Scientist: Our target is a DNA polymerase beta domain protein region from Fusobacteriaceae, and the binder is a nanobody, numbered straight along its chain.

Target sequence: MINLRKINLLRDKLQILYNAERVYVFGSYAWGEPTEDSDLDILVISNKFKELSLGKRIAKATDILFDLDFPVDLVVETSEEFNLSKNTRGSLESYVDSKGVVLHG

Starting nanobody: QVKLEESGGGLVQAGGSLRLSCAASGRTLINFIVGWFRQTPGKERELVAAIIMGDGSTHYADSVKGRFTISRDNAKSTVYLQMNSLKPEDTAVYYCAARELRTGKQYWGPGTQVTVSS

This is the structural model for those sequences.
Amino acid sequence: MINLRKINLLRDKLQILYNAERVYVFGSYAWGEPTEDSDLDILVISNKFKELSLGKRIAKATDILFDLDFPVDLVVETSEEFNLSKNTRGSLESYVDSKGVVLHG
Amino acid sequence: QVKLEESGGGLVQAGGSLRLSCAASGRTLINFIVGWFRQTPGKERELVAAIIMGDGSTHYADSVKGRFTISRDNAKSTVYLQMNSLKPEDTAVYYCAARELRTGKQYWGPGTQVTVSS
């Protein structure tokens, strides 16, 4: 199980890297029952690298990701991308908006 | 299970070039991010370059931008680091590492020594 201290440390690193407007936890750690094999699902809202593809945004976090001793699924979206997608019924962003746990912002 | 093995290290004079290879066996790397890291004794390892194997997106440390190029060959499960305009401060053990994006499982190679003489 991933403890709160590890989650908060990761949040701090991601917030600094991305100059994040917001950081969410979603998935089982936010609204489910996480197991030993559950990943930590993180969505970052940031406009810092808006010109980059989604893959290049995640590649910025390579150093952070490789230092973790637990599984993380990282999503990085701009404010516009998140706001547009959250209006689609059943989208990930709609669930994050309604049920996600805010770690920053 | 993924096993990584680096090759291509060695001794080179400043201004020279080397090409490192990282070959993976066990599984394909399509769903991985692969990075080259380097470490000198007594210092923390540092990221040099990374590539997302699925779409080819790259990232470079500022210290190597314009001199180093990371590339991939998914069919061979291999990642390359072309190092040009080498400087003595590039001397380090270079490690290949792969992290599966979905699970977070990490695999590290044993490293290869690069020595740049002045």
């Amino acid at each position: 199980m991933i403890n709160l201290r590890k989650i908060n440390l990761l949040r701090d690193k991601l917030q600094i890297l991305y100059n994040a407007e917001r950081v969410y936890v979603f998935g089982s750690y936010a609204w489910g029952e996480p197991t030993e094999d559950s990943d930590l699902d993180i969505l970052v809202i940031s406009n810092k690298f808006k010109e980059l593809s989604l893959g290049k945004r995640i590649a910025k976090a390579t150093d952070i990701l490789f230092d973790l001793d637990f599984p993380v699924d990282l999503v990085v979206e701009t404010s516009e991308e998140f706001n547009l997608s959250k209006n689609t019924r059943g989208s990930l962003e709609s669930y994050v908006d309604s049920k996600g746990v805010v770690l920053h912002g | 299970q993924v096993k990584l093995e680096e090759s291509g290290g060695g001794l080179v004079q400043a201004g020279g070039s080397l090409r490192l290879s990282c070959a993976a066996s066990g599984r394909t790397l399509i769903n991985f991010i692969v990075g080259w890291f380097r470490q000198t004794p007594g210092k923390e390892r540092e990221l040099v370059a990374a590539i997302i194997m699925g779409d080819g997106s790259t990232h470079y440390a500022d210290s190597v931008k314009g001199r180093f190029t990371i590339s991939r060959d998914n069919a061979k499960s291999t990642v390359y680091l072309q190092m040009n305009s080498l400087k003595p401060e590039d001397t380090a053990v270079y490690y290949c590492a792969a992290r599966e994006l979905r699970t977070g499982k990490q695999y590290w190679g044993p490293g290869t020594q690069v020595t740049v003489s002045s």

How does it sit?

Colleague: Every structure and binding effect here is computed, with nothing measured. The nanobody lies along a target helix, surrounding its Phe66 with Ile33, Phe37, Ala97 and Gln106. The binder's Arg99, in CDR3, hydrogen-bonds to the target backbone at Leu65 and Phe70. CDR2 covers the helix's earlier turns, and framework Arg45 forms a salt bridge with the target's Asp67.

Scientist: Take the binder with aspartate in place of Ala50 and phenylalanine in place of Arg99. Does that help or hurt?

Colleague: It hurts, by prediction, and no reliable pose emerges. In the parent, our best design so far, Ala50 in CDR2 rests against the target's Thr62. Burying a charge there could be costly, as could losing Arg99's hydrogen bonds.

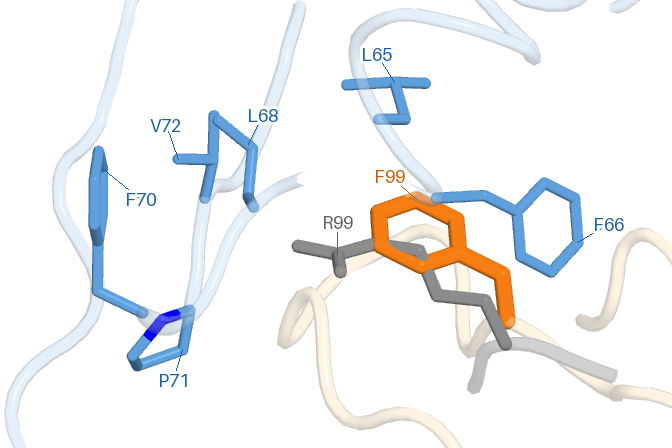
Phenylalanine in place of Arg99 near target Leu65, Phe66 and Phe70, with the old side chain gray, the new one orange and target residues blue. The close-ups each come from a single predicted structure, whose polar contacts are dashed; some don't hold up in repeat predictions, and the text doesn't count them.

Scientist: True or false: arginine in place of Ser57, with methionine in place of Arg99, weakens binding.

Colleague: True, it is predicted to bind more weakly, again without a dependable pose. Methionine cannot donate arginine's hydrogen bonds. Ser57, in CDR2, touches the target's Gly55 and Lys56, where another positive charge may be unwelcome. Either edit could be responsible.

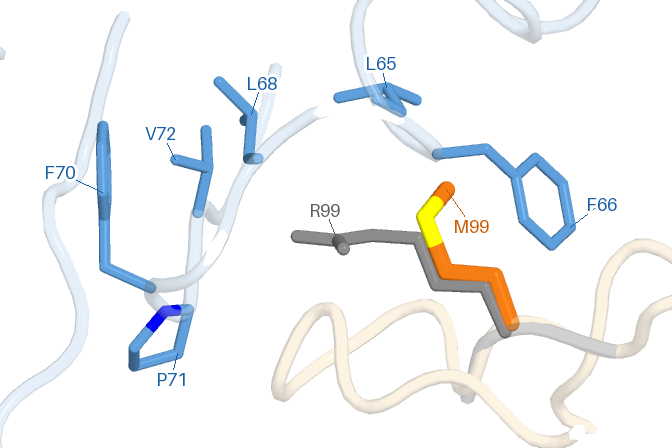
Methionine in place of Arg99, laid onto the parent's pose, near target Leu65, Phe66 and Phe70.

Scientist: How would you describe the impact of leucine in place of Ile33, with lysine in place of Arg102?

Colleague: Positive, the predictions say, and this variant becomes the parent. In CDR1, leucine keeps isoleucine's contacts with the target's Thr62 and Phe66 and adds Leu65, perhaps because it branches farther out. CDR3 position 102 merely grazes the target, at Asp39 before and Pro71 now. The binder's Arg99 gains a hydrogen bond to the target's Leu68 backbone, though framework Lys65 comes near the target's like-charged Lys60.

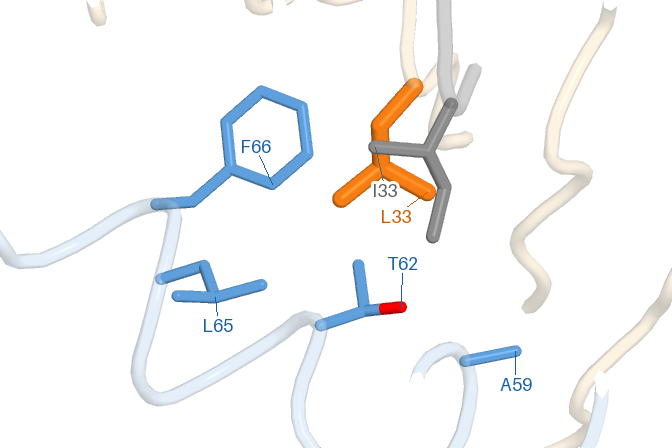
Leucine in place of Ile33, with target Thr62, Leu65 and Phe66.

Scientist: Do aspartate in place of Glu100 and methionine in place of Leu101 help or hurt?

Colleague: They help greatly in the model, and both carry forward. In CDR3, position 100 has no lasting target contact either way. Leucine at 101 brushes the target's Val72, and flexible methionine also brushes Leu65. Such faint contacts don't explain so large a gain.

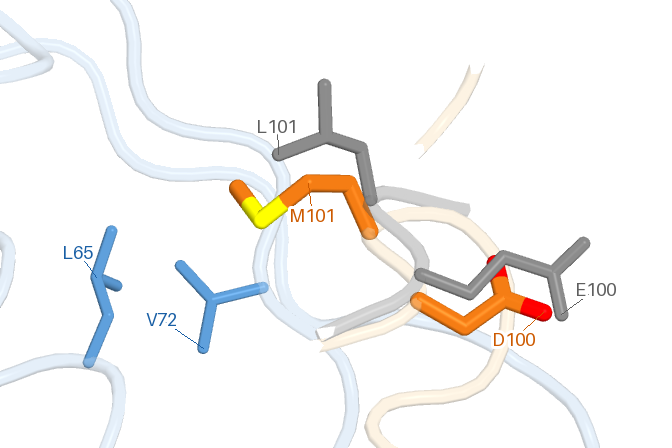
Methionine in place of Leu101 and aspartate in place of Glu100, with target Leu65 and Val72.

Scientist: True or false: tyrosines in place of both Arg99 and Gly104 make a weaker binder.

Colleague: True, far weaker by prediction. Tyr99 still lies against the target's Leu65 and Phe66, but trades backbone hydrogen bonds at Leu65, Leu68 and Phe70 for one at Val72. In CDR3, Gly104 only skims the target's Phe70 and Pro71, whereas tyrosine meets Asp39 and Pro71 through Asp73, hydrogen-bonding to the last. Meanwhile the binder's Leu33 and Ile52 lose some helix packing, so the new contacts may come at the expense of fit.

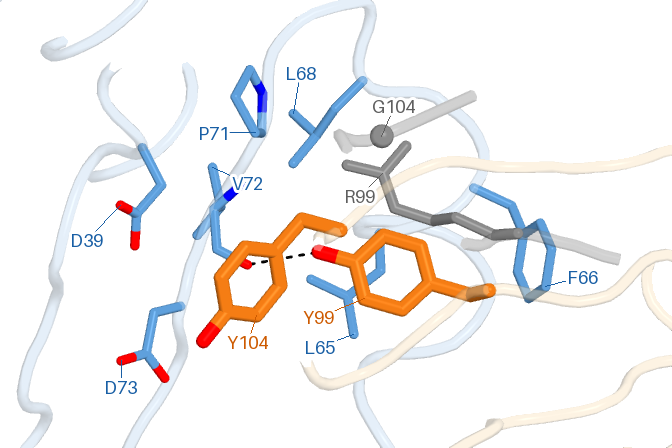
Tyrosines in place of Arg99 and Gly104, with target Asp39, Leu65, Phe66, Val72 and Asp73.

Scientist: What impact would you expect from leucine in place of Ala97?

Colleague: Strongly negative, most likely. Both side chains touch the target's Phe66 from the base of CDR3, but with leucine the binder's Ile52 leaves target Gly55, and its His59 shifts from target Lys60 toward Thr62. The extra bulk seems to nudge the helix out of position.

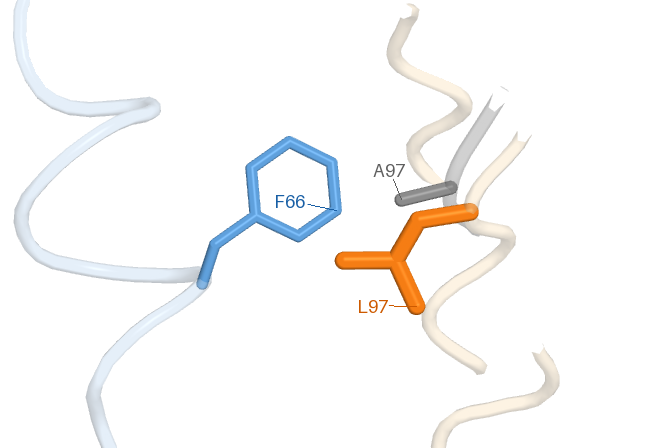
Leucine in place of Ala97, beside target Phe66.

Scientist: Valine in place of Gly35 and phenylalanine in place of Lys102: help or hurt?

Colleague: They are predicted to hurt badly, leaving no trustworthy pose. Gly35, in CDR1, lies just within reach of the target's Phe66, so valine may fill space the ring needs. Lys102 hardly meets the target, but its edit could contribute too.

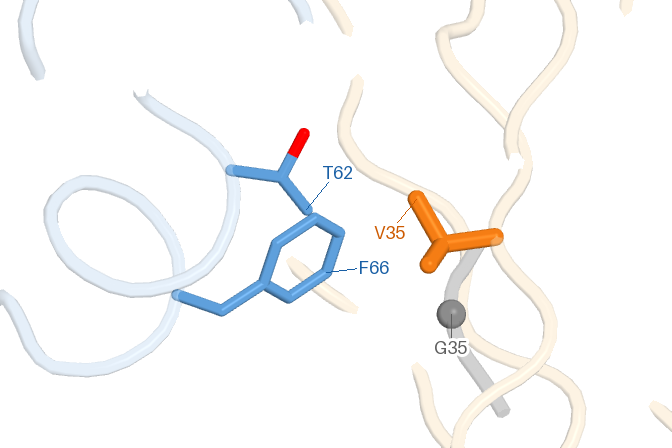
Valine in place of Gly35, with target Thr62 and Phe66.

Scientist: True or false: asparagine in place of Gln106 weakens binding.

Colleague: False, predicted binding strengthens, and this is the new parent. Glutamine, in CDR3, touches the target's Phe66 and hydrogen-bonds to its backbone. Asparagine does both and also bonds to the target's Leu68 backbone, so the shorter amide seems better placed. The binder's Arg45 adds a salt bridge to target Asp63, while its Ser57 loses a backbone hydrogen bond to target Lys56.

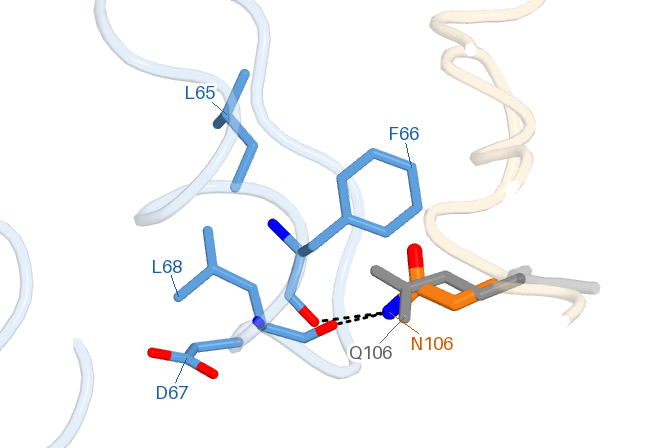
Asparagine in place of Gln106, with target Phe66, Asp67 and Leu68.

Scientist: How would you describe tyrosine in place of Arg99 on its own?

Colleague: Strongly negative in the predictions. Packing on the target's Leu65 and Phe66 survives, but arginine's backbone bonds again give way to one at Val72, and the binder's Arg45 loses target Asp63. Arginine can donate hydrogen bonds to several backbone carbonyls at the helix's end, which tyrosine's lone hydroxyl presumably cannot match.

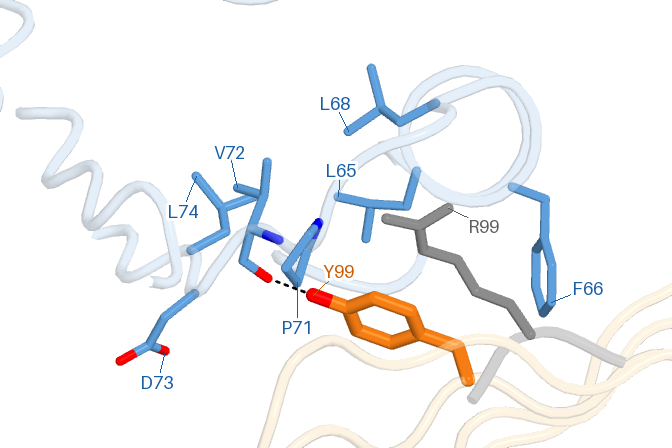
Tyrosine in place of Arg99, with target Leu65, Phe66, Leu68 and Val72.

Scientist: Does glycine in place of Leu33, with aspartate in place of Gly35, help or hurt?

Colleague: It hurts severely in the model, and the pose becomes uncertain. Glycine removes the side chain covering the target's Thr62, Leu65 and Phe66, while aspartate puts a charge beside that nonpolar ring. Both are plausible causes.

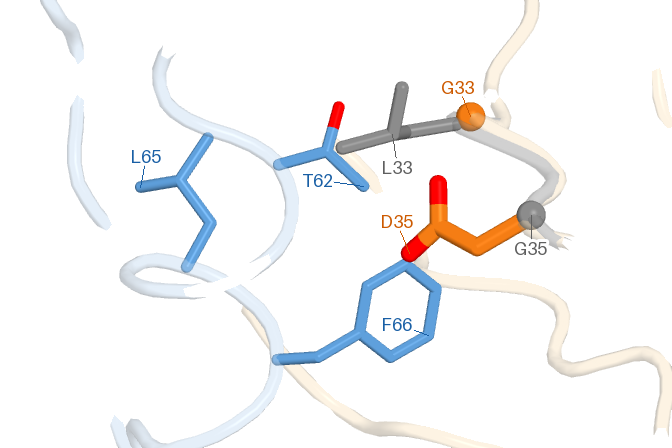
Glycine in place of Leu33 and aspartate in place of Gly35, laid onto the parent's pose, with target Thr62, Leu65 and Phe66.

Scientist: True or false: isoleucine in place of Leu33 and glutamine in place of Asn106 weaken binding.

Colleague: True, and the predicted loss is large. Restoring these starting residues costs position 33 its contact with target Leu65, position 106 its bond to target Leu68, and the binder's Arg45 its bridge to target Asp63. Small differences in shape apparently matter here.

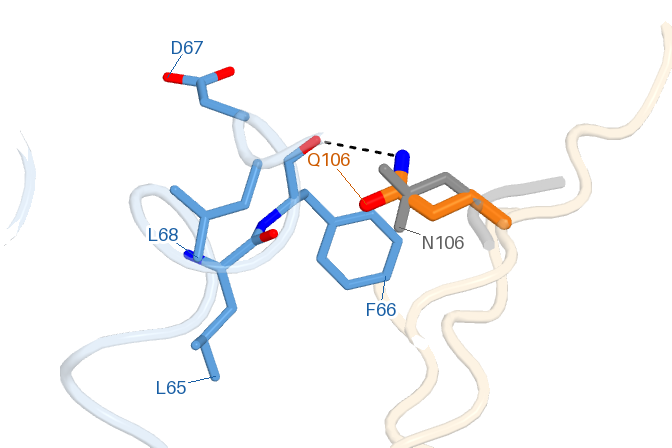
Glutamine in place of Asn106, with target Phe66, Asp67 and Leu68.

Scientist: What is the impact of aspartate in place of Ser57?

Colleague: Negative, most likely. Aspartate keeps serine's contacts with the target's Gly55 and Lys56, adding a salt bridge to Lys56 and a hydrogen bond to Ser53. The contacts don't explain the loss, though stripping water from a charge can cost more than pairing it returns.

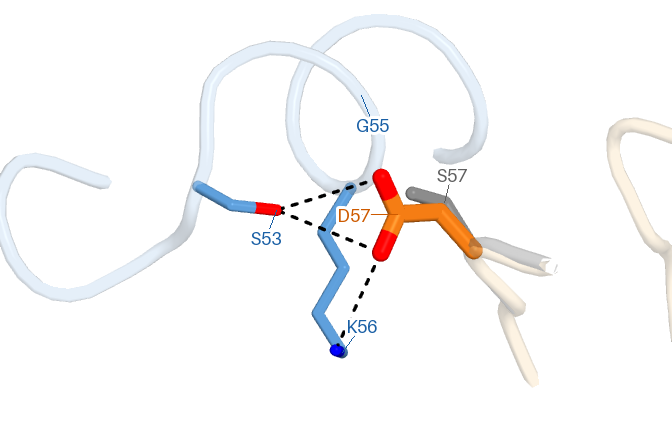
Aspartate in place of Ser57, with target Ser53, Gly55 and Lys56.

Scientist: Do phenylalanine in place of Ala98 and isoleucine in place of Lys102 help or hurt?

Colleague: Neither, by prediction, so the parent stays. Before and after, these CDR3 positions only graze the target's Phe66 and Pro71, respectively. The binder's Trp108 picks up target Phe66 and its Arg45 bonds to the target's Asp63 backbone, without evident benefit.

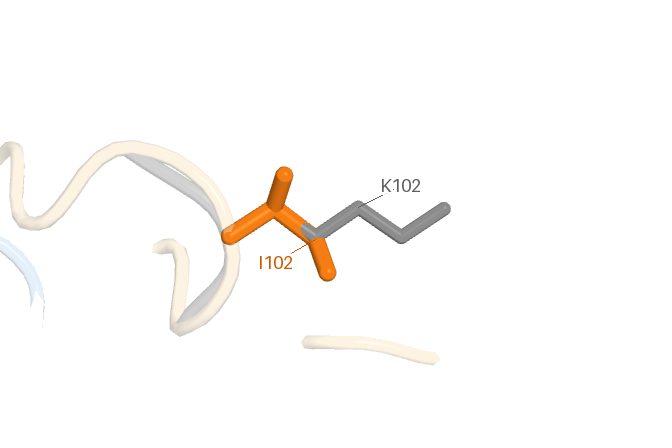
Isoleucine in place of Lys102, with no target residue close enough to draw.

Scientist: True or false: glutamine in place of His59, with valine in place of Gly104, weakens binding.

Colleague: True, modelled binding falls sharply. In CDR2, glutamine keeps histidine's contacts with the target's Ala59 and Lys60 and adds a hydrogen bond to Lys60. Valine presses on the target's Phe70 and Pro71, which glycine only skims. But the binder's Arg99 loses target Phe70, and its Arg45 and Ile52 also shed contacts. Valine may be wedging the partners apart, though the edits aren't separated.

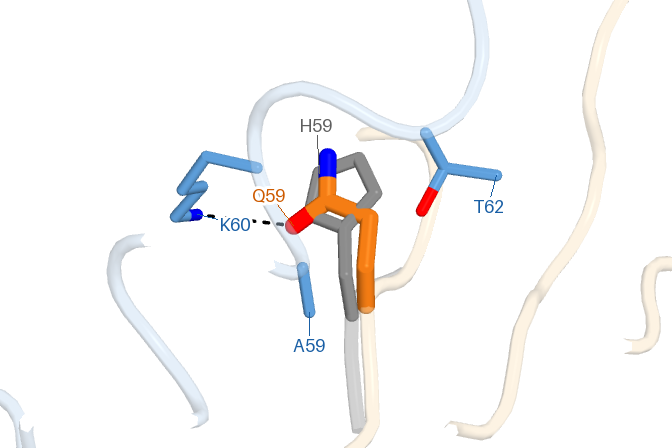
Glutamine in place of His59, with target Ala59, Lys60 and Thr62.

Scientist: How would you describe the impact of arginine in place of Gly104?

Colleague: Very negative, most likely, with no convincing pose. Glycine sits lightly along the target's loop from Leu68 to Pro71. Tyrosine and valine here also appear in much poorer variants, suggesting that CDR3 needs glycine's smallness or backbone freedom.

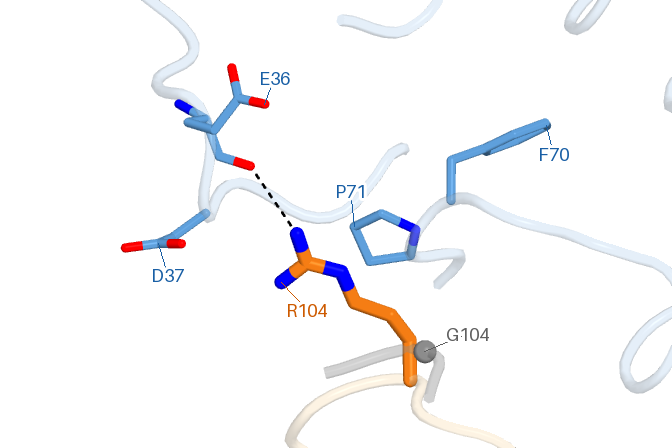
Arginine in place of Gly104, with target Glu36, Asp37, Phe70 and Pro71.

Scientist: Does tyrosine in place of Gly35 help or hurt?

Colleague: It is predicted to hurt a great deal, and the binder finds no secure pose. The open space above glycine probably accommodates the target's Phe66, and a second ring would compete for it.

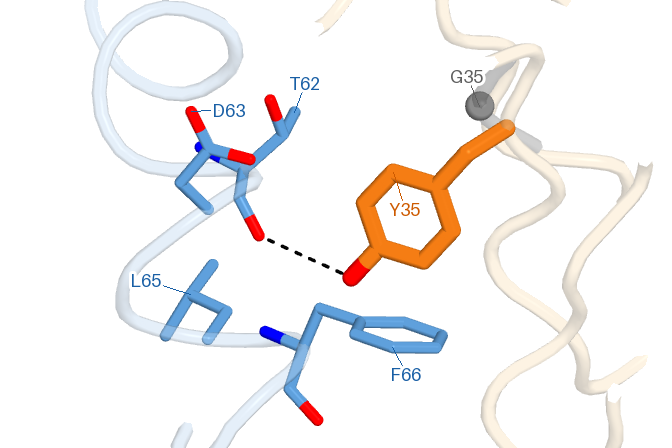
Tyrosine in place of Gly35, with target Thr62, Leu65 and Phe66.

Scientist: True or false: serine in place of Thr103 weakens binding.

Colleague: False, predicted binding hardly shifts, and we keep threonine. It brushes the target's Phe70 and Pro71 from CDR3, while serine brushes only Pro71. The methyl group seems to contribute little.

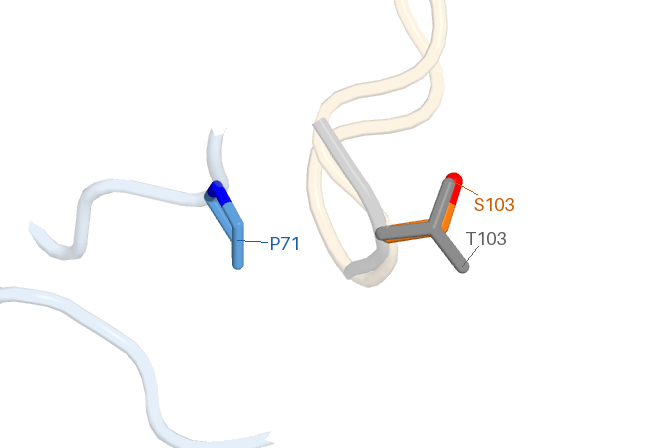
Serine in place of Thr103, beside target Pro71.

Scientist: What impact do threonine in place of Gly35 and methionine in place of Ala98 have?

Colleague: A strongly negative one, the model suggests. Threonine packs against the target's Thr62 and Phe66, where glycine leaves room, and the binder's Asn106 loses its bond to target Leu68. Position 98 still just grazes that Phe66 and tolerates phenylalanine in another variant, so crowding at 35 is the likelier cause.

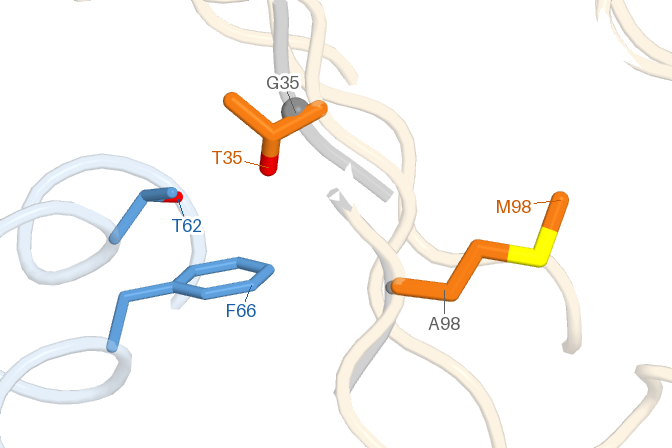
Threonine in place of Gly35 and methionine in place of Ala98, with target Thr62 and Phe66.

Scientist: Asparagine in place of Leu33 and leucine in place of Lys102: help or hurt?

Colleague: They hurt heavily by prediction, with no credible pose. Polar asparagine is a poor substitute for leucine against the target's Leu65 and Phe66. Since similar isoleucine at 102 appears in a neutral variant, I suspect position 33.

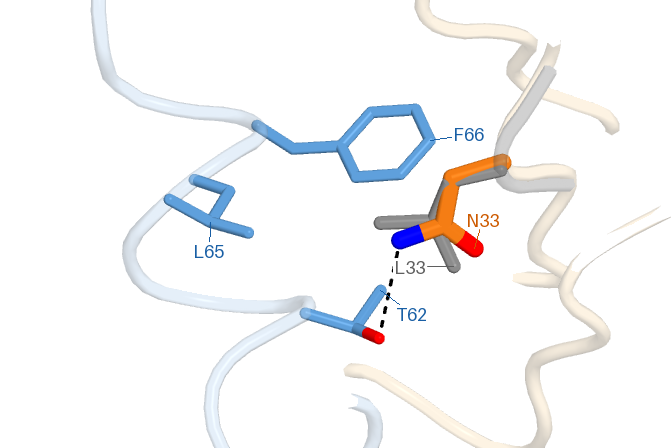
Asparagine in place of Leu33, with target Thr62, Leu65 and Phe66.

Scientist: Which design comes out best overall?

Colleague: The one carrying Leu33, Asp100, Met101, Lys102 and Asn106. It is predicted to bind far better than the start, with a confidently modelled interface.

Its sequence: QVKLEESGGGLVQAGGSLRLSCAASGRTLINFLVGWFRQTPGKERELVAAIIMGDGSTHYADSVKGRFTISRDNAKSTVYLQMNSLKPEDTAVYYCAARDMKTGKNYWGPGTQVTVSS

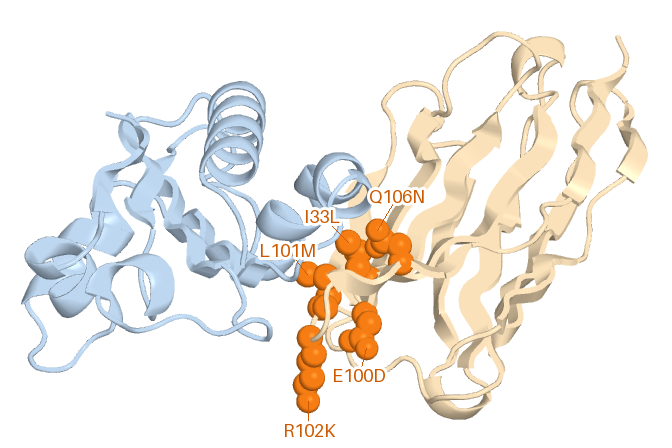
The whole final complex, with the target pale blue, the binder pale orange and side chains that differ from the start as orange spheres.

Scientist: So what does this target want from a binder?

Colleague: The predictions favor a close-fitting hollow for its Phe66. On the binder, that means nonpolar leucine at 33, Phe37 alongside, and small residues at Gly35 and Ala97. They favor Arg99 and the short amide of Asn106 for hydrogen-bonding to the target backbone where the helix ends, with glycine at 104 beside the following loop. The binder's Arg45 pairs with the target's Asp63 and Asp67, while its Leu47 and CDR2 cover the rest of the helix. Asp100 and Met101 are favored together, for unclear reasons.

Avoid added bulk at binder positions 35, 97 and 104, replacing Arg99, or putting aspartate at 57. Extra contacts alone are a poor guide, since several variants gain them and are still predicted to bind more weakly.